Designing a minibinder against a Pseudoalteromonas lysozyme

The target was a lysozyme from Pseudoalteromonas, possibly one domain of a larger protein. The site was a mostly helical surface near its C-terminus, with a hydrophobic patch bordered by charged side chains. All structures and binding changes here came from a computational model of the interface, and none was measured.

Target sequence: MRIYQLLKRHEGLRLSAYQCSAGKWTIGIGRNLEDNPLSVDEIDALSSMGVKCCEPKAMRLSEESQAYYLLANDIEKINEKLPEMFSNWSEISYTRRDVLRDMAFNLGLSGLANFTKMRAAIEAGNWVDATFEMLNSRWARQVGDCLGQRAYTLAKMMTSDEYPEWTHG

Starting 75-residue binder: QLPPVIFTYAEMKEIAYSKSAQKRLARDFAKRHKDNPDAIFHYIATVAKTRHTMRIKLGLATEDEGSDGSEDDDQ

This is the structural model for those sequences.
Amino acid sequence: MRIYQLLKRHEGLRLSAYQCSAGKWTIGIGRNLEDNPLSVDEIDALSSMGVKCCEPKAMRLSEESQAYYLLANDIEKINEKLPEMFSNWSEISYTRRDVLRDMAFNLGLSGLANFTKMRAAIEAGNWVDATFEMLNSRWARQVGDCLGQRAYTLAKMMTSDEYPEWTHG
Amino acid sequence: QLPPVIFTYAEMKEIAYSKSAQKRLARDFAKRHKDNPDAIFHYIATVAKTRHTMRIKLGLATEDEGSDGSEDDDQ
Repeated sequence: MRIYQLLKRHEGLRLSAYQCSAGKWTIGIGRNLEDNPLSVDEIDALSSMGVKCCEPKAMRLSEESQAYYLLANDIEKINEKLPEMFSNWSEISYTRRDVLRDMAFNLGLSGLANFTKMRAAIEAGNWVDATFEMLNSRWARQVGDCLGQRAYTLAKMMTSDEYPEWTHG
Repeated sequence: QLPPVIFTYAEMKEIAYSKSAQKRLARDFAKRHKDNPDAIFHYIATVAKTRHTMRIKLGLATEDEGSDGSEDDDQ
């Protein structure tokens, strides 16, 4: 799944809990344990793998597959709601859907919803305008709009409809 | 090779004052370069950066201001 490689690149993968830039305890591939606590099912699954589920700041995973398990659950939640934000969802390419998933993961669904001009451009199939709205944003400057940075990469995917080469693994 | 993207001062001011002008320029460029998505992306990125820089220089924006709010500069 190329979305996993995108999010791993943009969020990193840490087995021990750490504080994100907003000071929230986070683990794995960008799982914010404070705003998105482990579910009962996630606690059961991780405990069956030998993980001691405890307070966020003391959480430790023992292997990368556990980080990907949490990421898959986070993406599933996004996939349940993200299509509702675009009247033309079935016509949006897999590449551009993954741009939107990455943005939703980073901004939250509410934050992505605030990109009203980008959403309108996408609904009109206007990828040039959508790319511009992505880059003409405070978000792009915060997460990085230079080569190799998150907004640059995602805006290039929106324009070209092509994944970065490093997602081919 | 990516084509150079160069704007006159008058064009940079137009980009800063009119969002529709920048969209028109980007769409026209995309038509001329429809088989070169890297060039199209480079152009769009340059327009967006130029707009932000010029709006700060002209006192229309601050460093941390974004465009996904209520800002509308079409005349």

The binder began with its second helix against target D129, F132 and E133, its third helix crossing the site, and an acidic tail near target N136, R138 and R141. Each variant was built on the current lead and compared with it.

1. The first variant combined A30->Y, F41->W and D64->E. Binder A30 had grazed target V128, F41 had packed against T131, Y152, A155, K156 and T159, and D64 had hydrogen-bonded to R138 through backbone. The predicted effect on binding was strongly unfavorable. W41 reached target L135 and hydrogen-bonded to Y152 but left T131, while Y30 and E64 made only glancing contacts. The indole may have been too bulky, though the weakened tail contacts could also have mattered.

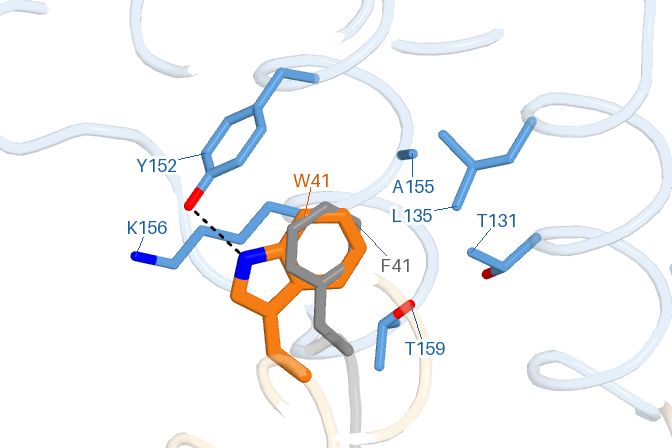
F41->W among target T131, L135, Y152, A155, K156 and T159, with the old side chain gray, the new one orange and target residues blue. Throughout, dashed lines are the polar contacts of just the one model drawn; some don't hold up in repeat predictions, and the text doesn't count them.

2. R51->L and H52->E changed neighbors in the third helix. Binder R51 had brushed target F132 and N136, and H52 had rested on R141. This variant was predicted to bind less strongly. E52 formed no salt bridge with target R141 and hardly reached it, L51 only skimmed N136, and binder E65 lost its backbone hydrogen bond to R141. Complementary charge apparently did not make up for lost packing.

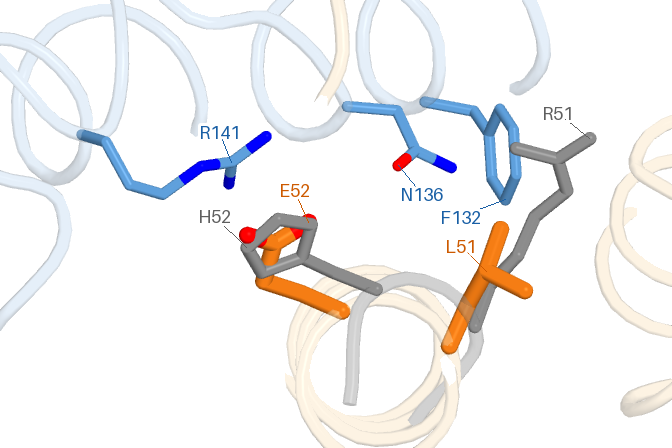
H52->E and R51->L beside target F132, N136 and R141.

3. Next came K19->T, V47->L and R51->M. Binder K19 had packed on target F132 and paired with E133, while V47 and R51 lay at the fringe of F132. Incorporating these was predicted to leave affinity about the same, and the lead stayed. The salt bridge disappeared and none of the new side chains engaged firmly, though binder R27 gained packing on target V128. The K19 bridge looked dispensable, perhaps because binder K23 also paired with E133.

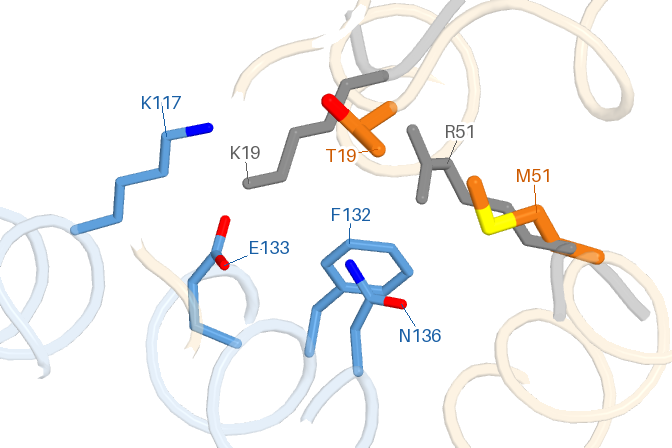
K19->T and R51->M beside target K117, F132, E133 and N136.

4. A30->G and F41->Y altered the binder's light contact with target V128 and its broad one around Y152 and K156. The computed effect was highly unfavorable. The complex could not be modelled with confidence, so there were no new contacts to interpret. Glycine may have loosened the second helix, or the tyrosine hydroxyl may have been costly to bury.

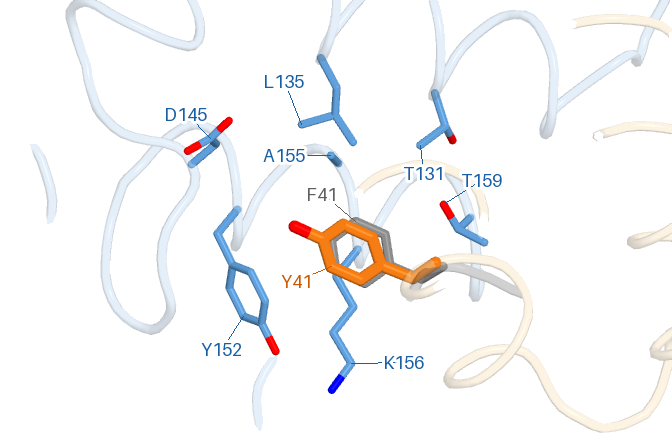
F41->Y with target T131, L135, D145, Y152, A155, K156 and T159.

5. I44->V was paired with R51->H. Binder I44 had packed against target V128, T131 and F132, while R51 was peripheral. This variant was expected to bind less tightly. V44 kept T131 and F132 but lost V128, H51 only grazed N136, and binder S67 lost its hydrogen bond to the N136 backbone. Valine, a carbon smaller, plausibly underfilled the hydrophobic patch.

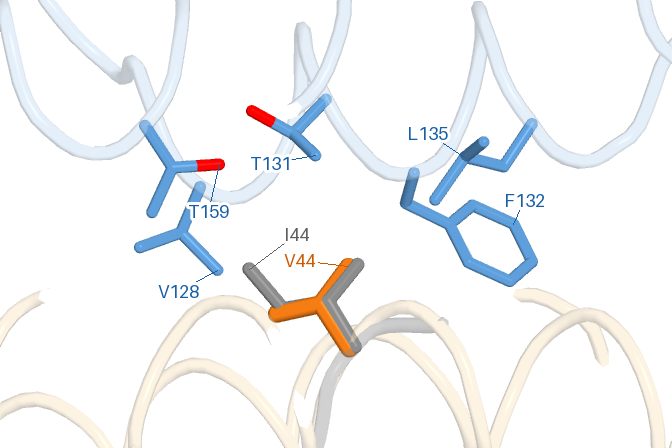
I44->V against target V128, T131, F132, L135 and T159.

6. I44->V returned with R51->L, again replacing the isoleucine on target V128, T131 and F132 and the arginine at the rim. The pair was predicted to reduce affinity. V44 again fell short of target V128, and L51 merely brushed F132. The repetition pointed toward the valine, although it was never tried without a change at position 51.

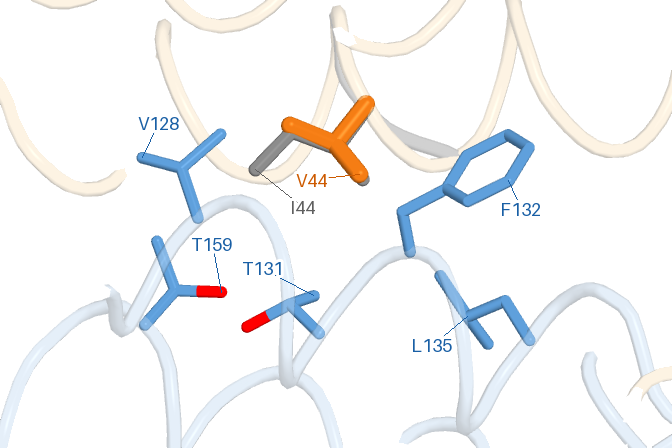
I44->V with target V128, T131, F132, L135 and T159.

7. K19->A and R51->P replaced the lysine paired with target E133 and the arginine skimming F132 and N136. The modelled effect on binding was roughly neutral, and neither was kept. A19 still packed on target F132, and P51 made no consistent contact. Binder H52 and E65 let go of R141, while R27 gained V128. Tolerance of even a helix-breaking proline suggested that this design depended little on R51.

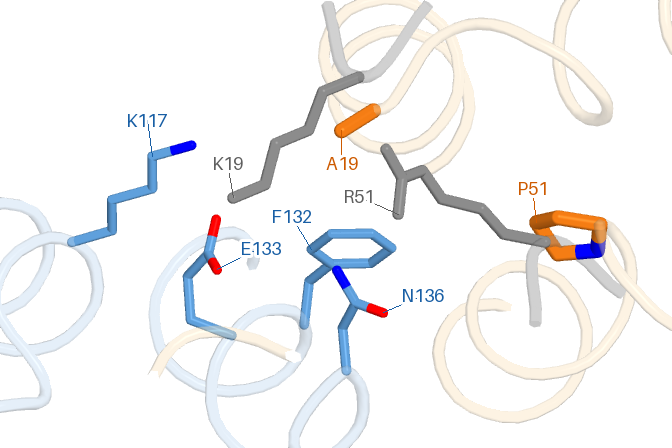
K19->A and R51->P near target K117, F132, E133 and N136.

8. R27->K and I40->H changed the binder's salt bridge to target D129 and its packing on T159. This variant was expected to bind far less strongly. K27 had no stable partner, H40 only grazed target V128, and binder P37 and I44 lost S160 and V128, respectively. Replacing a hydrophobic contact with a polar ring while losing the ion pair may have unseated this end of the interface.

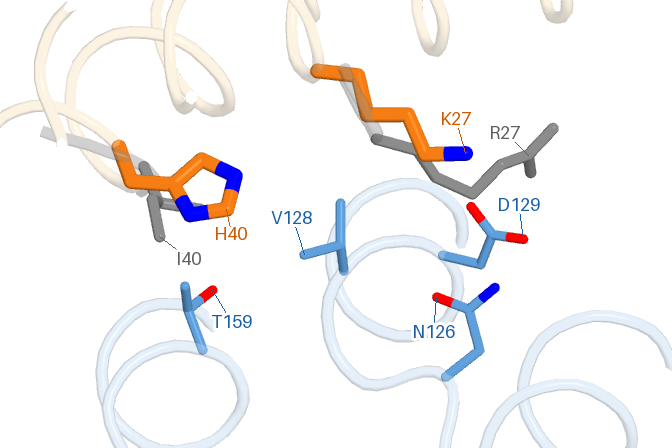
R27->K and I40->H with target N126, V128, D129 and T159.

9. F41->H and R51->I replaced the phenyl ring lodged by target Y152, A155 and K156 and the loosely engaged arginine. Together they were predicted to cut affinity sharply. No reliable binding arrangement emerged. Histidine is smaller than phenylalanine, so bulk could not explain every setback involving position 41. Polarity was a possible common thread, since tryptophan, tyrosine and histidine all carry hydrogen-bonding groups.

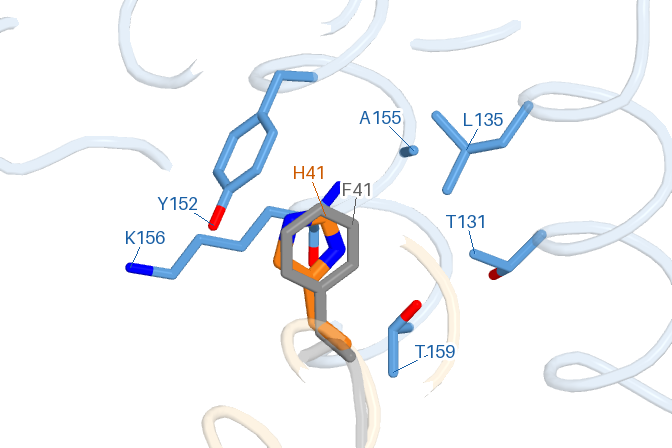
F41->H among target T131, L135, Y152, A155, K156 and T159.

10. S67->E and S70->D added acids to the tail. Binder S67 had hydrogen-bonded to the backbone of target N136, and S70 had no lasting contact. The predicted effect was favorable, and this variant became the current lead. E67 made both a backbone-to-backbone and another hydrogen bond with target N136, and D70 just reached K117. Binder R27 and V47 gained packing on V128 and F132, though A48 lost F132 and E65 lost R141. A better-anchored tail was a plausible explanation.

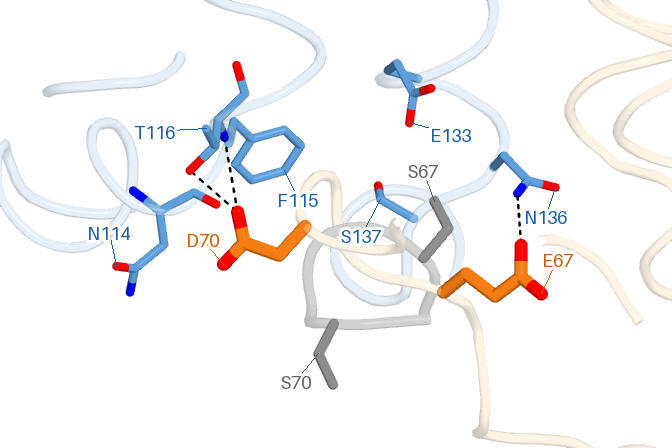
S67->E and S70->D near target N114, F115, T116, E133, N136 and S137.

11. A45->V, K49->E and E71->R followed. In the new lead, binder A45 had grazed target L135, K49 had paired with D145, and E71 had brushed K117. This variant was expected to bind much more weakly. V45 packed on target Y152, E49 paired with R141 instead, and R71 stayed marginal, while binder F41 lost T131 and D38 came near the like-charged E162. The new contacts may have shifted the third helix into a poorer position.

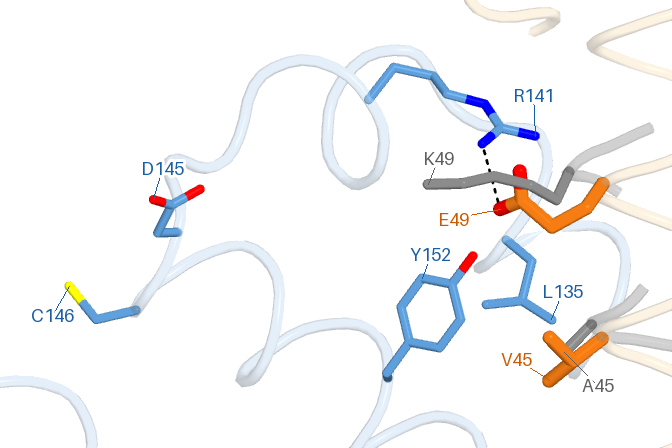
K49->E and A45->V with target L135, R141, D145, C146 and Y152.

12. R51->L was tried with D68->E. In this lead, binder R51 had hydrogen-bonded to target N136, and D68 had lightly touched E133 and R138. The pair was predicted to lower affinity greatly. L51 only skimmed target F132, E68 remained peripheral, and the binder lost its K19 bridge to E133 and its V47 packing on F132. Leucine could not replace the hydrogen bond, but these modest changes did not fully explain so large a drop.

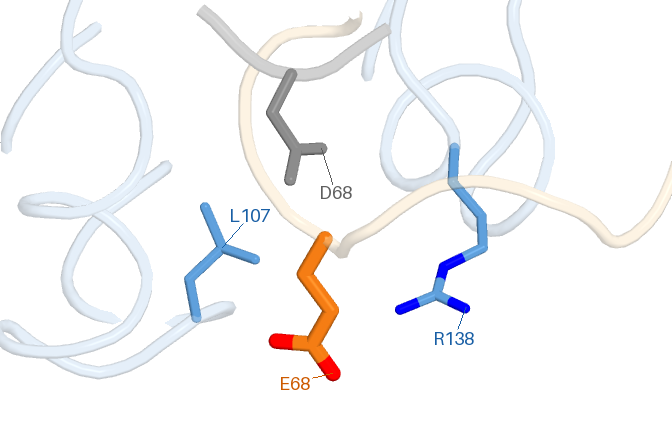
D68->E near target L107 and R138, with the old binder superposed on the new pose.

13. D38->E, F41->L and D70->E came together. Binder D38 and D70 had grazed target K156 and K117, respectively, and F41 had held its usual pocket. The computed effect was essentially nil, so the lead was unchanged. L41 retained target Y152, A155 and K156 but not T131 or T159, E38 had no steady partner, and E70 hydrogen-bonded to T116. Position 41 seemed to need nonpolar character more than aromaticity, although gains elsewhere may have masked a cost.

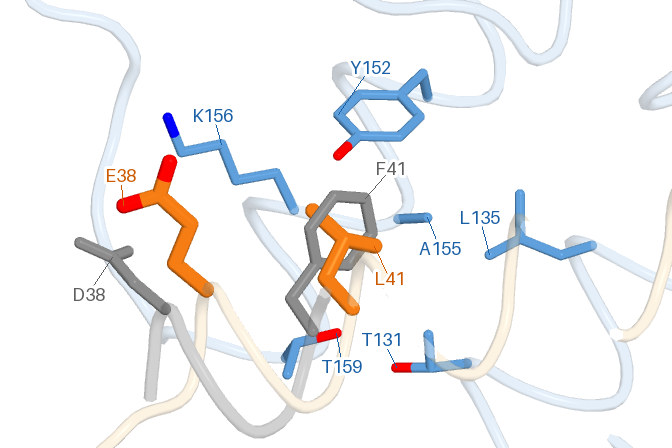
F41->L and D38->E with target T131, L135, Y152, A155, K156 and T159.

14. Q22->A and H52->R were combined with the reversion E67->S. Binder Q22 had packed on target F132, H52 on R141, and E67 had hydrogen-bonded to N136. This variant was predicted to bind much more strongly, and it became the current lead. A22 kept target F132, R52 packed on R141 despite their like charges, and S67 only grazed R138. Binder A48 regained F132, E65 regained R141, and D70 settled on F115. Alanine may have let the helices seat better, and arginines can stack, but no substitution could be credited alone. The E67 hydrogen bonds were evidently not essential.

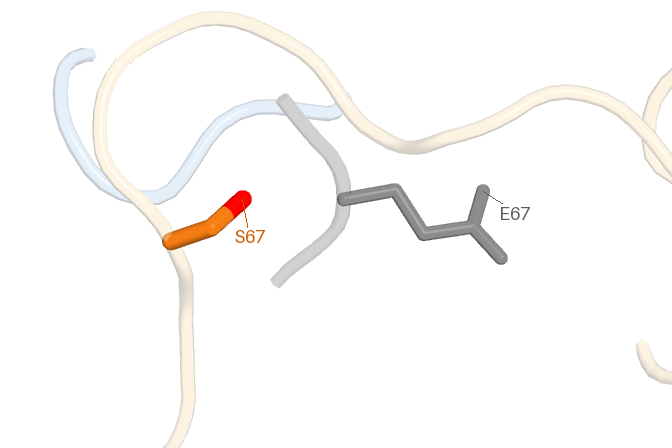
E67->S, with the old binder superposed on the new pose and no target residue close enough to draw.

15. R27->K was paired with R51->N. Binder R27 had packed on target V128 and paired with D129, while R51 had brushed F132 and N136. These substitutions were predicted to reduce affinity and were not kept. K27 preserved both contacts this time, and N51 packed on target F132 and hydrogen-bonded to N136. However, binder K19 and D70 lost their bridges to E133 and K117, and E65 lost R141. Those distant losses may have outweighed the local gains.

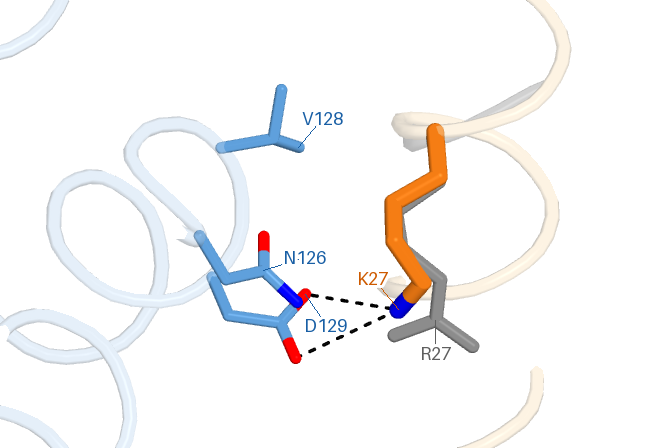
R27->K beside target N126, V128 and D129.

The best design was variant 14, which carried Q22->A, H52->R and S70->D and was predicted to bind far better than the start, with a confidently modelled interface.

Final sequence: QLPPVIFTYAEMKEIAYSKSAAKRLARDFAKRHKDNPDAIFHYIATVAKTRRTMRIKLGLATEDEGSDGDEDDDQ

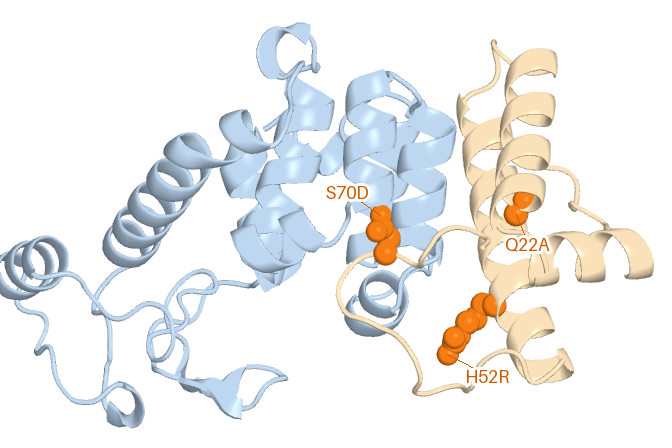
The final complex, with the target pale blue, the binder pale orange and side chains differing from the start as orange spheres.

The predictions favored a nonpolar core. Binder position 41 suited phenylalanine, or perhaps leucine, against target Y152, A155 and K156, with I40 on T159 and I44 spanning V128, T131 and F132. Binder A22, V47 and A48 completed the cover over F132. Around this core, the favored design had R27 paired with target D129, K23 with E133, and R52 lying on R141. Its acidic tail placed D70 against target K117 and the backbone from T116 to M118. Binder K19 seemed replaceable, and no variant that changed R51 improved the prediction.

The changes to avoid, all inferred from combined substitutions, were tryptophan, tyrosine or histidine at binder position 41, histidine at 40, valine at 44, lysine at 27, leucine at 51, and glutamate at 49 or 52. Overall, the model favored keeping the core snug and adjusting its surroundings, where a new hydrogen bond or salt bridge was no guarantee of tighter predicted binding.